Researcher: The target is a WYL domain-containing protein: MQHQSSFEFVQAVLGEAMRERTMVSATYNSSPLKLAPHQIVLRNNAFYLGAVNPNKSRRVDEDPALGYFKIDGLSEIALTGENFEPIPAEACAPVREGDQVIVALD

The starting antibody Fv, with heavy (HC) and light (LC) chains each numbered sequentially, is: VH: QVQLQQSGPRLVRPSQTLSLTCAISGDSITSLLNTWNWIRQSPSRGLEWLGYTYYIGSWGNDYAVSVKSRITVNPDTSRNQFTLQLNSVTPEDTALYYCARLSDRPSFAYWGQGTLVTVSS VL: QSALTQPASVSGSPGQSITISCTGTSSDTRSIAFISWYQQHPDKAPKVLLYYVKRRSSGVSSRFSGSKSGNTASLTISGLQAEDQADYHCSSLTRNGHTVFGGGTKLTVL

Folding the sequences together gives this model.
């Protein structure tokens, strides 16, 4: 019940963030994150957010890529006032066979 | 085109159960990212959201606090429809009842035709 | 007792602009990011005009626009026409995933 109500609000925030190219803040596994939402996928009967975490450590020559975050593990989600530039569409290919992209950036 | 067609009795006695049905065409009740809602309207309370059901690999539901103890919204996949059951009705439950689909844009773009239900002896 | 407060009525003359407010009055509605607006003519179901404060639904005239400031959202109707006479409702999606409606506003075109 409560988990499902959180899902509806979370997907509404993510949908608007993707439409406006706006970063979201959230707590995931007890850690605060700021994420650039790029897609929602159905994976193993669960919804995942494909997003860039700009604070993820990378080598200097490494390109940004999507991380995947289980949506029912996101809490305290909110829109920020910070916009993002999407990574190229070809970099947004799902990392696993069987992923079904449900929502993507326009 | 998505259409929602309502049916059910229009007169219910106090203490009985109000039951309404909403049949869906042009979409599946198991479509992802949609919720299937009941909303009522009365002169004294205006529009009042009552509750919904939805499918994300399993069925979920949620209900307004004001009716939570008395309401059930049930899907019927085989008939592509969903129902409202409101137990122990009183005359304060007299209203125009709508079913409606909420999408991931959080807007109600599709509504049933409405059913005026009168609760009286 | 609605968590979203609207004026009971507004009026205007053809060609004028009018604004209808919708103010969140509880912790669940103070963030009005997901305000939607509905137009309802007598004996008809509500019709969505705007969602997410300012986004117009398909086929809705650009005469309808939305904005927000603080915990108040506004629907503005420019170039008022006789067919705009109707009831107008705002709604919000709360963090719990519930929908809350405002009390409604009757618009009279003089």
């Amino acid at each position: 019940m409560q988990h499902q109500s959180s899902f509806e609000f979370v997907q509404a925030v993510l949908g608007e963030a993707m439409r406006e190219r706006t970063m979201v803040s959230a707590t995931y596994n007890s850690s605060p994150l700021k994420l650039a939402p790029h897609q929602i996928v159905l994976r193993n009967n669960a919804f995942y957010l494909g997003a860039v975490n700009p604070n993820k450590s990378r080598r200097v020559d490494e390109d940004p890529a999507l991380g995947y975050f289980k949506i029912d593990g996101l809490s305290e989600i909110a829109l920020t006032g910070e916009n993002f530039e999407p990574i190229p569409a070809e970099a947004c290919a799902p990392v696993r066979e069987g992923d079904q992209v449900i929502v993507a950036l326009d | 085109q998505v259409q929602l067609q309502q049916s059910g009795p229009r007169l219910v006695r106090p203490s009985q159960t109000l039951s309404l049905t909403c049949a869906i065409s042009g979409d599946s009740i198991t479509s992802l990212l949609n919720t299937w809602n009941w909303i009522r309207q009365s002169p004294s309370r205006g529009l009042e959201w009552l509750g919904y059901t939805y499918y994300i690999g399993s069925w979920g539901n949620d209900y307004a606090v004001s009716v939570k103890s008395r309401i059930t919204v049930n899907p019927d996949t085989s008939r592509n429809q969903f129902t409202l059951q409101l137990n122990s009705v009183t005359p304060e439950d007299t209203a125009l009842y709508y079913c409606a689909r909420l999408s991931d844009r959080p807007s109600f773009a599709y509504w049933g035709q409405g059913t005026l239900v009168t609760v009286s002896s | 007792q609605s968590a979203l407060t609207q004026p009971a009525s507004v009026s205007g003359s053809p060609g004028q602009s009018i604004t209808i407010s919708c103010t969140g009055t509880s912790s669940d509605t103070r963030s009005i990011a997901f305000i939607s607006w509905y137009q309802q003519h007598p004996d008809k179901a509500p019709k969505v005009l705007l969602y997410y404060v300012k986004r117009r639904s398909s086929g809705v005239s650009s005469r309808f626009s939305g904005s927000k400031s603080g915990n108040t959202a506004s629907l503005t109707i420019s170039g008022l026409q006789a067919e705009d006479q109707a009831d107008y409702h705002c709604s919000s999606l709360t963090r719990n995933g519930h929908t809350v409606f405002g009390g409604g506003t009757k618009l009279t075109v003089l």

Modeller: Every structure and binding effect described here is a computed prediction, not a measurement.

Researcher: The first round is HC P106D, in CDR-H3. How does it fare?

Modeller: It ranks far worse than the start. HC Pro106 rests against Ala12 in a target helix, whereas the aspartate variant cannot be placed reliably. A charge probably suits that small nonpolar surface poorly, and the loop may need proline's rigidity. The start remains the working design.

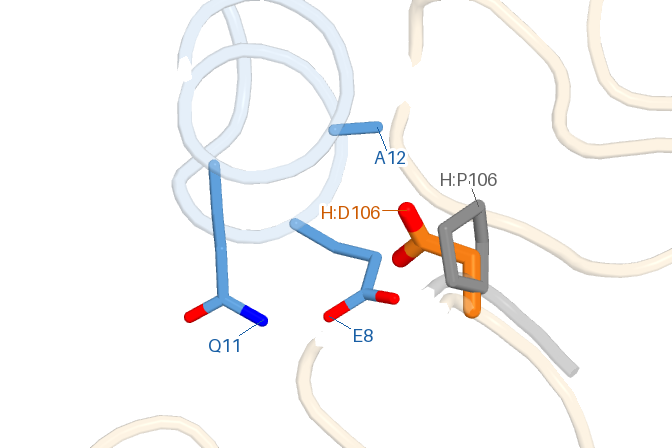
HC P106D near target Glu8, Gln11 and Ala12, with the old side chain gray, the new one orange and target residues blue. Each close-up shows one of several predicted models, with close polar atoms joined by dashes; only those that persist from model to model count as bonds in the text.

Researcher: What about HC W59N, in CDR-H2?

Modeller: The ranking is essentially unchanged, so the edit is dropped. Neither residue keeps a steady hold on the target. HC Thr35 and HC Tyr52 gain packing against target Glu8, without evident benefit.

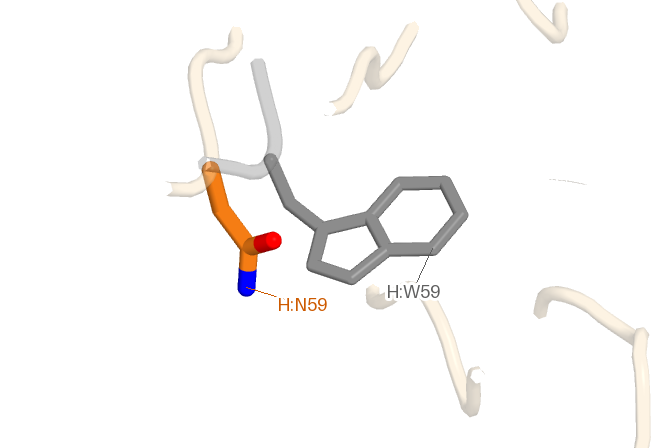
HC W59N, with no target residue near enough to draw.

Researcher: And LC N96S, in CDR-L3?

Modeller: It is predicted to bind about as well, and asparagine stays. LC Asn96 only grazes target Ser6, and serine finds no lasting partner, so there seems little to lose.

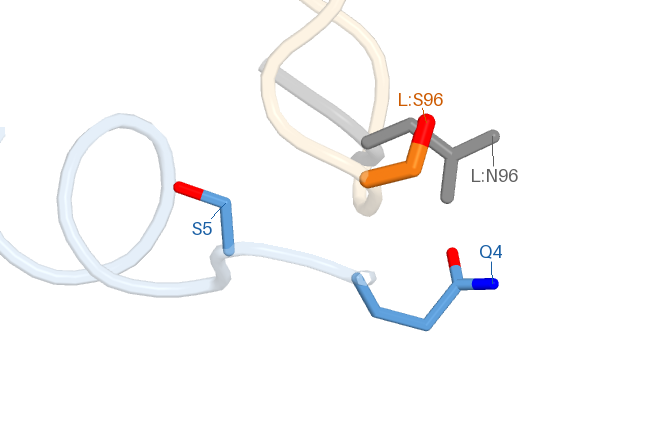
LC N96S beside target Gln4 and Ser5.

Researcher: How does HC S103T, in CDR-H3, compare?

Modeller: It ranks level with the working design and is set aside. Threonine adds a methyl group but, like serine, merely brushes target Glu8.

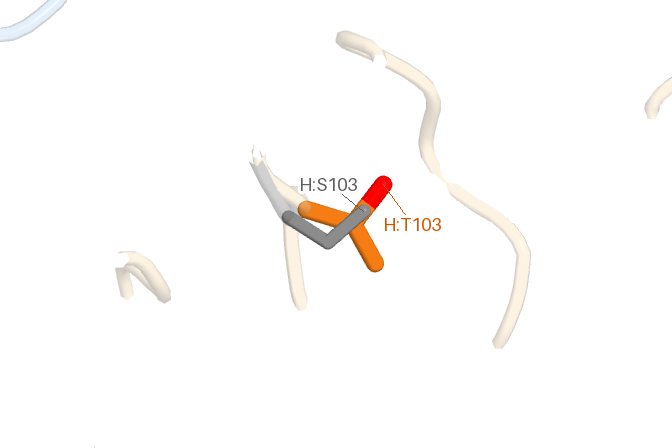
HC S103T, with no target residue in drawing range.

Researcher: What does LC R55I do in CDR-L2?

Modeller: Predicted binding hardly moves. Arginine forms salt bridges with target Glu16 and Glu20 but sits near the like charge of target Arg19. Isoleucine gives up both attraction and repulsion and packs against Arg19, while HC Thr35 meets target Glu8 and HC Asp104 meets target Gln11. Gains and losses may cancel, and arginine stays.

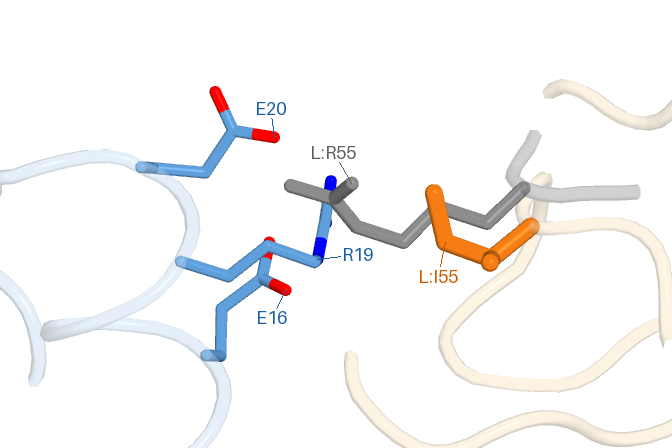
LC R55I with target Glu16, Arg19 and Glu20.

Researcher: Back in CDR-H3, what comes of HC S103N?

Modeller: It ranks about the same and is not kept. Asparagine loses serine's faint touch on target Glu8, while HC Thr35 picks up packing there.

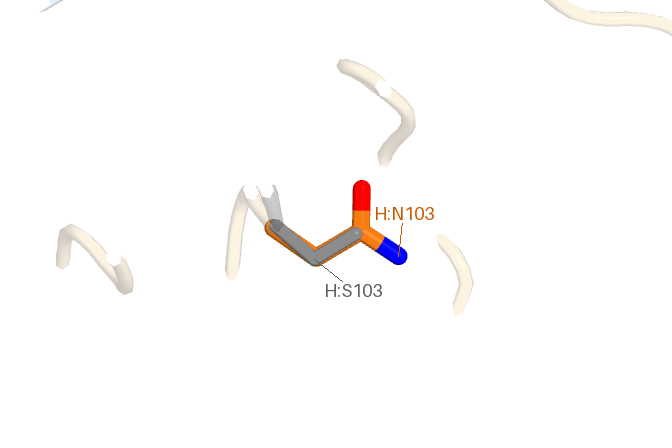
HC S103N, with no target residue close enough to show.

Researcher: And its neighbour, HC D104Q?

Modeller: Predicted binding is much as before. Aspartate skims target Ala12, Arg19 and Val103. The longer, neutral glutamine hydrogen-bonds to the target's Gln11 backbone and lies against its Gly15. The contacts don't explain why this brings no gain, and aspartate remains.

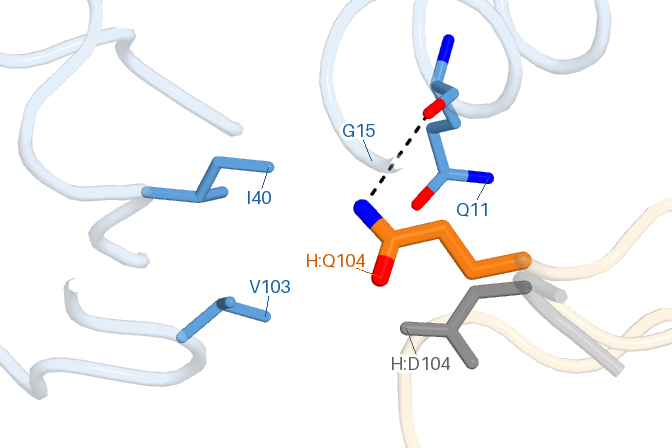
HC D104Q among target Gln11, Gly15, Ile40 and Val103.

Researcher: One position along, how does HC R105S rank?

Modeller: About level, leaving the working design unchanged. Both residues make only glancing contact with target Arg19, so the long, positive side chain appears dispensable here. Elsewhere, the backbone of HC Leu33 gains a hydrogen bond to target Gln11.

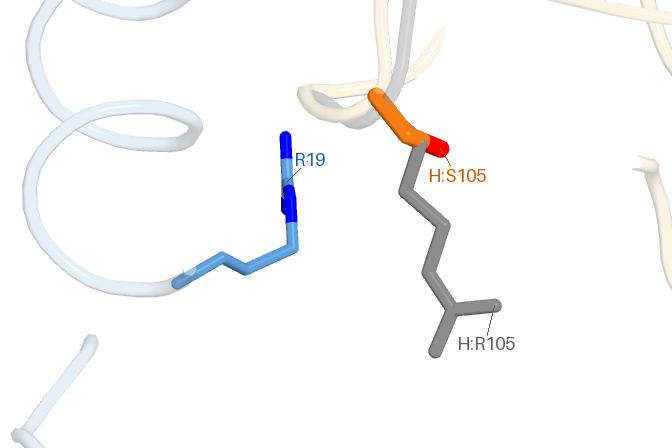
HC R105S next to target Arg19.

Researcher: What happens with HC L33N, in CDR-H1?

Modeller: It is predicted to diminish binding greatly and is rejected. Leucine nestles against target Gln11, Phe47 and Ile102, while the asparagine variant has no dependable modelled arrangement. The side chains are similar in size, so the likely problem is a polar amide on a largely hydrophobic patch.

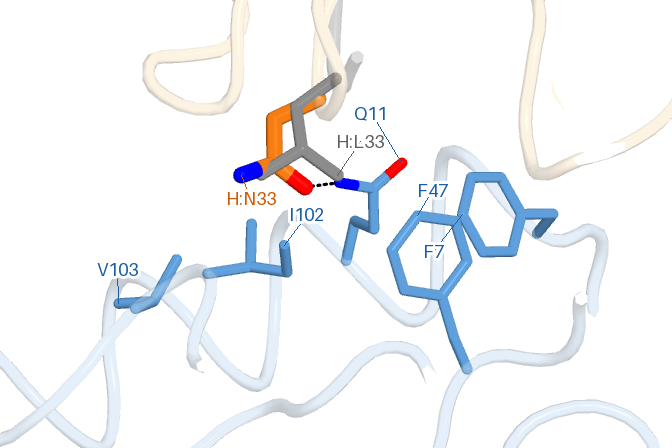
HC L33N with target Phe7, Gln11, Phe47, Ile102 and Val103.

Researcher: What happens with LC F34I, in CDR-L1?

Modeller: It ranks far better and becomes the working design. Phenylalanine touches target Phe9, Ala12 and Val13, whereas isoleucine keeps only Phe9. However, HC Leu32 now packs against target Leu42, the HC Leu33 backbone bonds to target Gln11, and HC Thr35 meets target Glu8. A smaller hydrophobic side chain may let the target helix settle better across both chains. Some of these contacts also appear in neutral rounds, so they are an incomplete explanation.

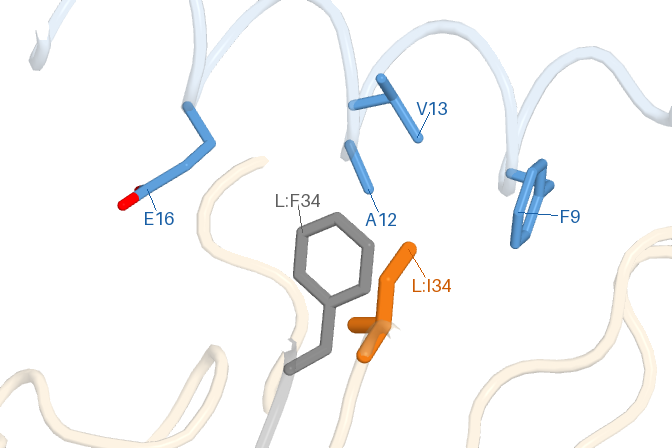
LC F34I facing target Phe9, Ala12, Val13 and Glu16.

Researcher: On that design, what does the adjacent LC A33P do?

Modeller: It makes no appreciable difference to the ranking and is left out. Alanine has no stable target contact and proline reaches target Phe9, but LC Arg95 loses its packing against target Glu76, perhaps an even trade.

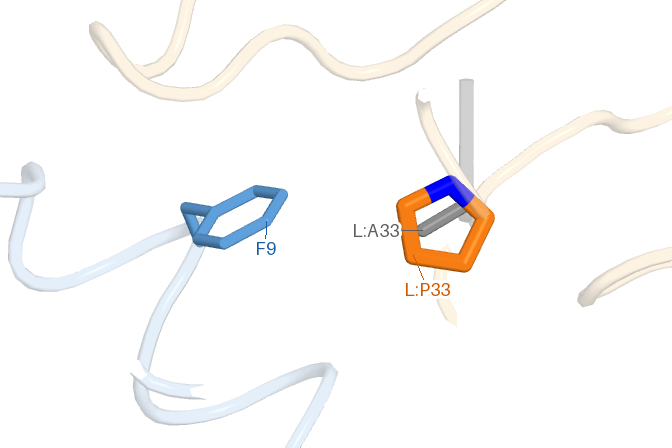
LC A33P beside target Phe9.

Researcher: How about HC G57L, in CDR-H2?

Modeller: It is predicted to bind similarly, so glycine stays. Glycine scarcely reaches target Asn45, while leucine covers the target's Leu42, Asn45 and Phe47, and HC Ile56 gains target Phe7. Meanwhile HC Leu32, Leu33 and Tyr52 lose packing against target Leu42, Phe47 and Glu8, respectively. The packing seems mostly to be redistributed.

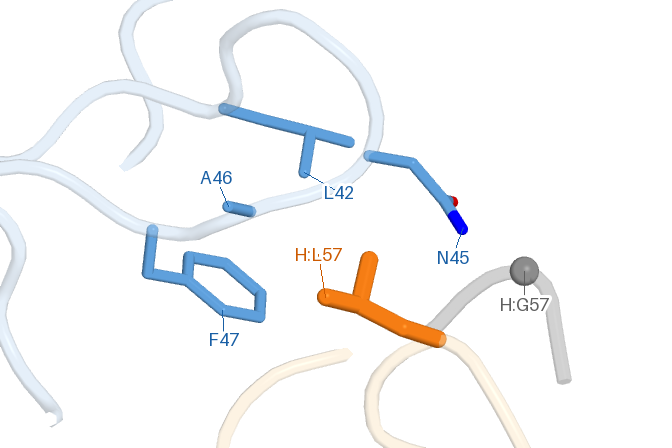
HC G57L with target Leu42, Asn45, Ala46 and Phe47.

Researcher: Where does HC P106L, in CDR-H3, land?

Modeller: It ranks far worse and is discarded. Proline's fit against target Ala12 gives way to a complex too uncertain to interpret. Since both charged and hydrophobic replacements fare badly, proline's compact ring or its restraint on the backbone is probably what matters.

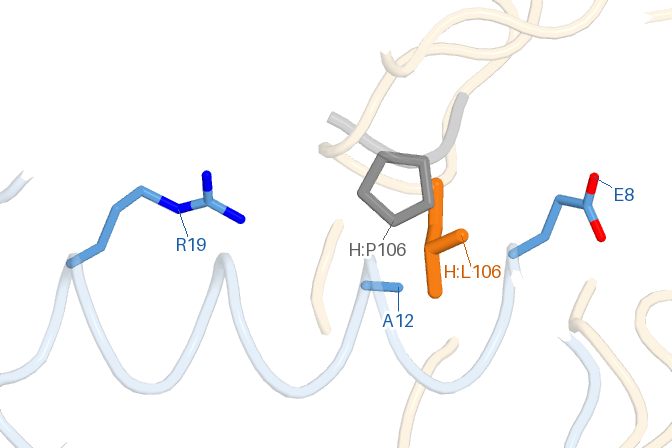
HC P106L near target Glu8, Ala12 and Arg19.

Researcher: And HC S103D, in the same loop?

Modeller: This edit is predicted to boost binding and joins LC F34I in the working design. Neither serine nor aspartate holds the target steadily here, so the effect looks indirect. HC Arg105 gains a backbone hydrogen bond to target Arg19, and their positive charges are no longer close. HC Asp104 also packs against target Gln11, and HC Leu32 against target Phe47. The negative charge may reorganize the loop, which would fit the neutral results for threonine and asparagine, although those rounds precede LC F34I.

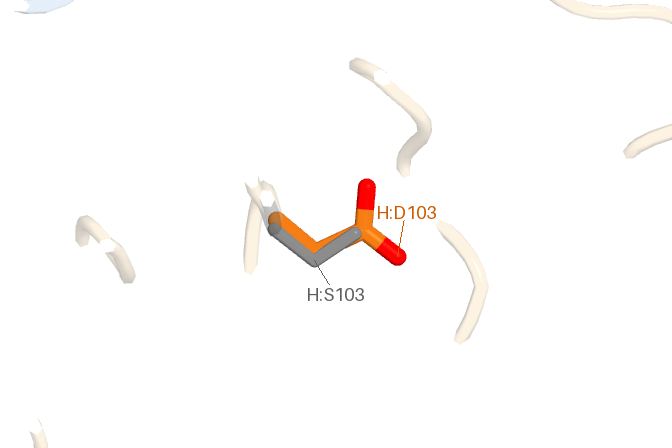
HC S103D, with no target residue near enough to appear.

Researcher: What is the result for nearby HC R105W?

Modeller: It is predicted to bind far worse, so arginine stays. Tryptophan retains the backbone bond to target Arg19 and adds packing there. But hydrogen bonds from HC Tyr52 to target Glu8 and from LC Arg95 to target Ser5 disappear, as does HC Asp104's packing against target Gln11. Given that serine is tolerated earlier, the bulky, rigid ring may be shifting the wider interface.

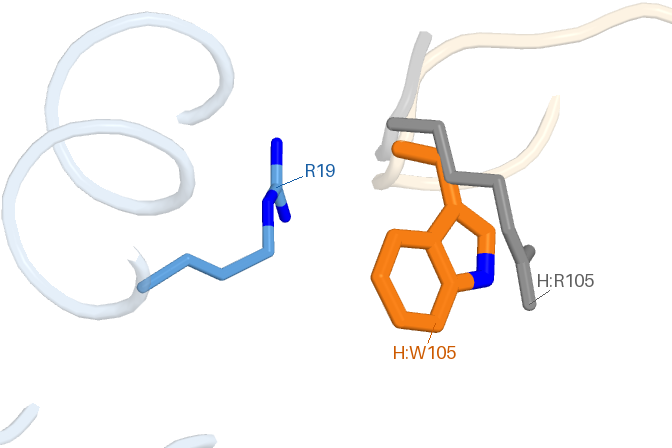
HC R105W alongside target Arg19.

Researcher: How does LC R95Y, in CDR-L3, fare?

Modeller: It ranks on a par with the working design and is not adopted. Tyrosine preserves the backbone hydrogen bonds with target Ser6 and the packing against target Phe9, but loses arginine's bonds to the target's Ser5 and Ile77 backbone. The preserved contacts may be the more important ones.

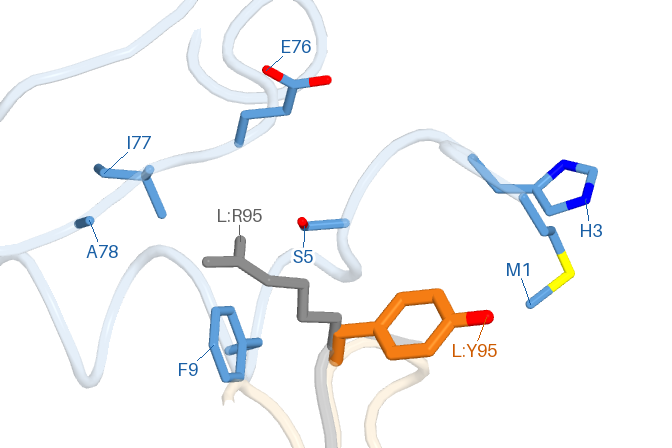
LC R95Y with target Met1, His3, Ser5, Phe9, Glu76, Ile77 and Ala78.

Researcher: What about HC I56R, in CDR-H2?

Modeller: It ranks better and is carried forward. Isoleucine lies against target Phe47. Arginine keeps that contact, reaches target Phe7 and forms a salt bridge with target Glu8. Its long hydrocarbon stem and positive tip plausibly suit aromatic rings beside an acid. Elsewhere, LC Lys54 gains a salt bridge with target Glu20, while HC Leu33 leaves target Phe47.

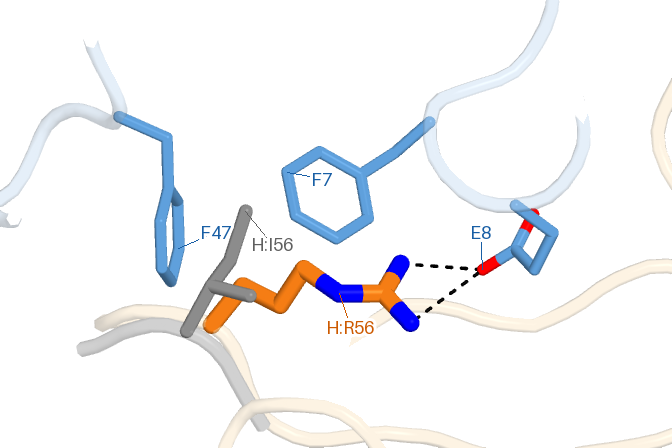
HC I56R with target Phe7, Glu8 and Phe47.

Researcher: Which design is best overall?

Modeller: The one carrying LC F34I + HC S103D + HC I56R, which ranks far better than the start and has a confidently predicted interface. Its sequence is: VH: QVQLQQSGPRLVRPSQTLSLTCAISGDSITSLLNTWNWIRQSPSRGLEWLGYTYYRGSWGNDYAVSVKSRITVNPDTSRNQFTLQLNSVTPEDTALYYCARLDDRPSFAYWGQGTLVTVSS VL: QSALTQPASVSGSPGQSITISCTGTSSDTRSIAIISWYQQHPDKAPKVLLYYVKRRSSGVSSRFSGSKSGNTASLTISGLQAEDQADYHCSSLTRNGHTVFGGGTKLTVL

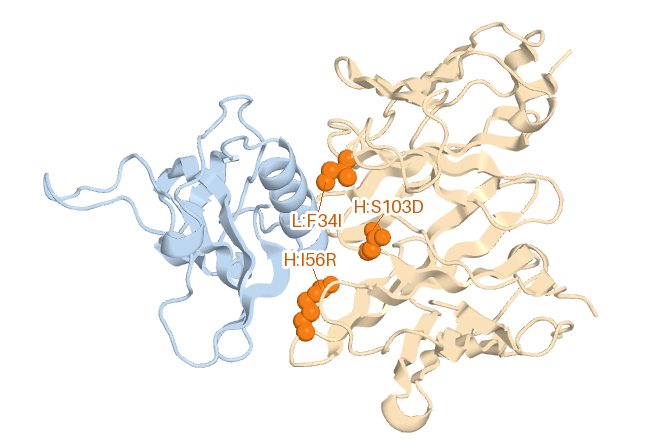
The whole final complex, target pale blue and binder pale orange, with the side chains from LC F34I + HC S103D + HC I56R as orange spheres.

Researcher: So what does this target want from a binder?

Modeller: The predictions favor well-sized nonpolar residues along the target helix: leucine at HC 33 against Phe7, Gln11 and nearby Ile102, proline at HC 106 against Ala12, and isoleucine over phenylalanine at LC 34 against Phe9. They also favor arginine at HC 56, spanning target Phe7, Phe47 and Glu8, and aspartate at HC 103, apparently to support CDR-H3.

Around these, HC Tyr52 bonds to target Glu8, the backbone at LC 95 holds target Ser6, and CDR-L2 meets target Glu16 and Glu20, though LC 95 and LC 55 each tolerate a quite different side chain. The predictions argue against a polar amide at HC 33, replacing HC Pro106, and a bulky aromatic at HC 105. Extra local contact alone does not reliably improve predicted binding, so judge each edit across the whole interface.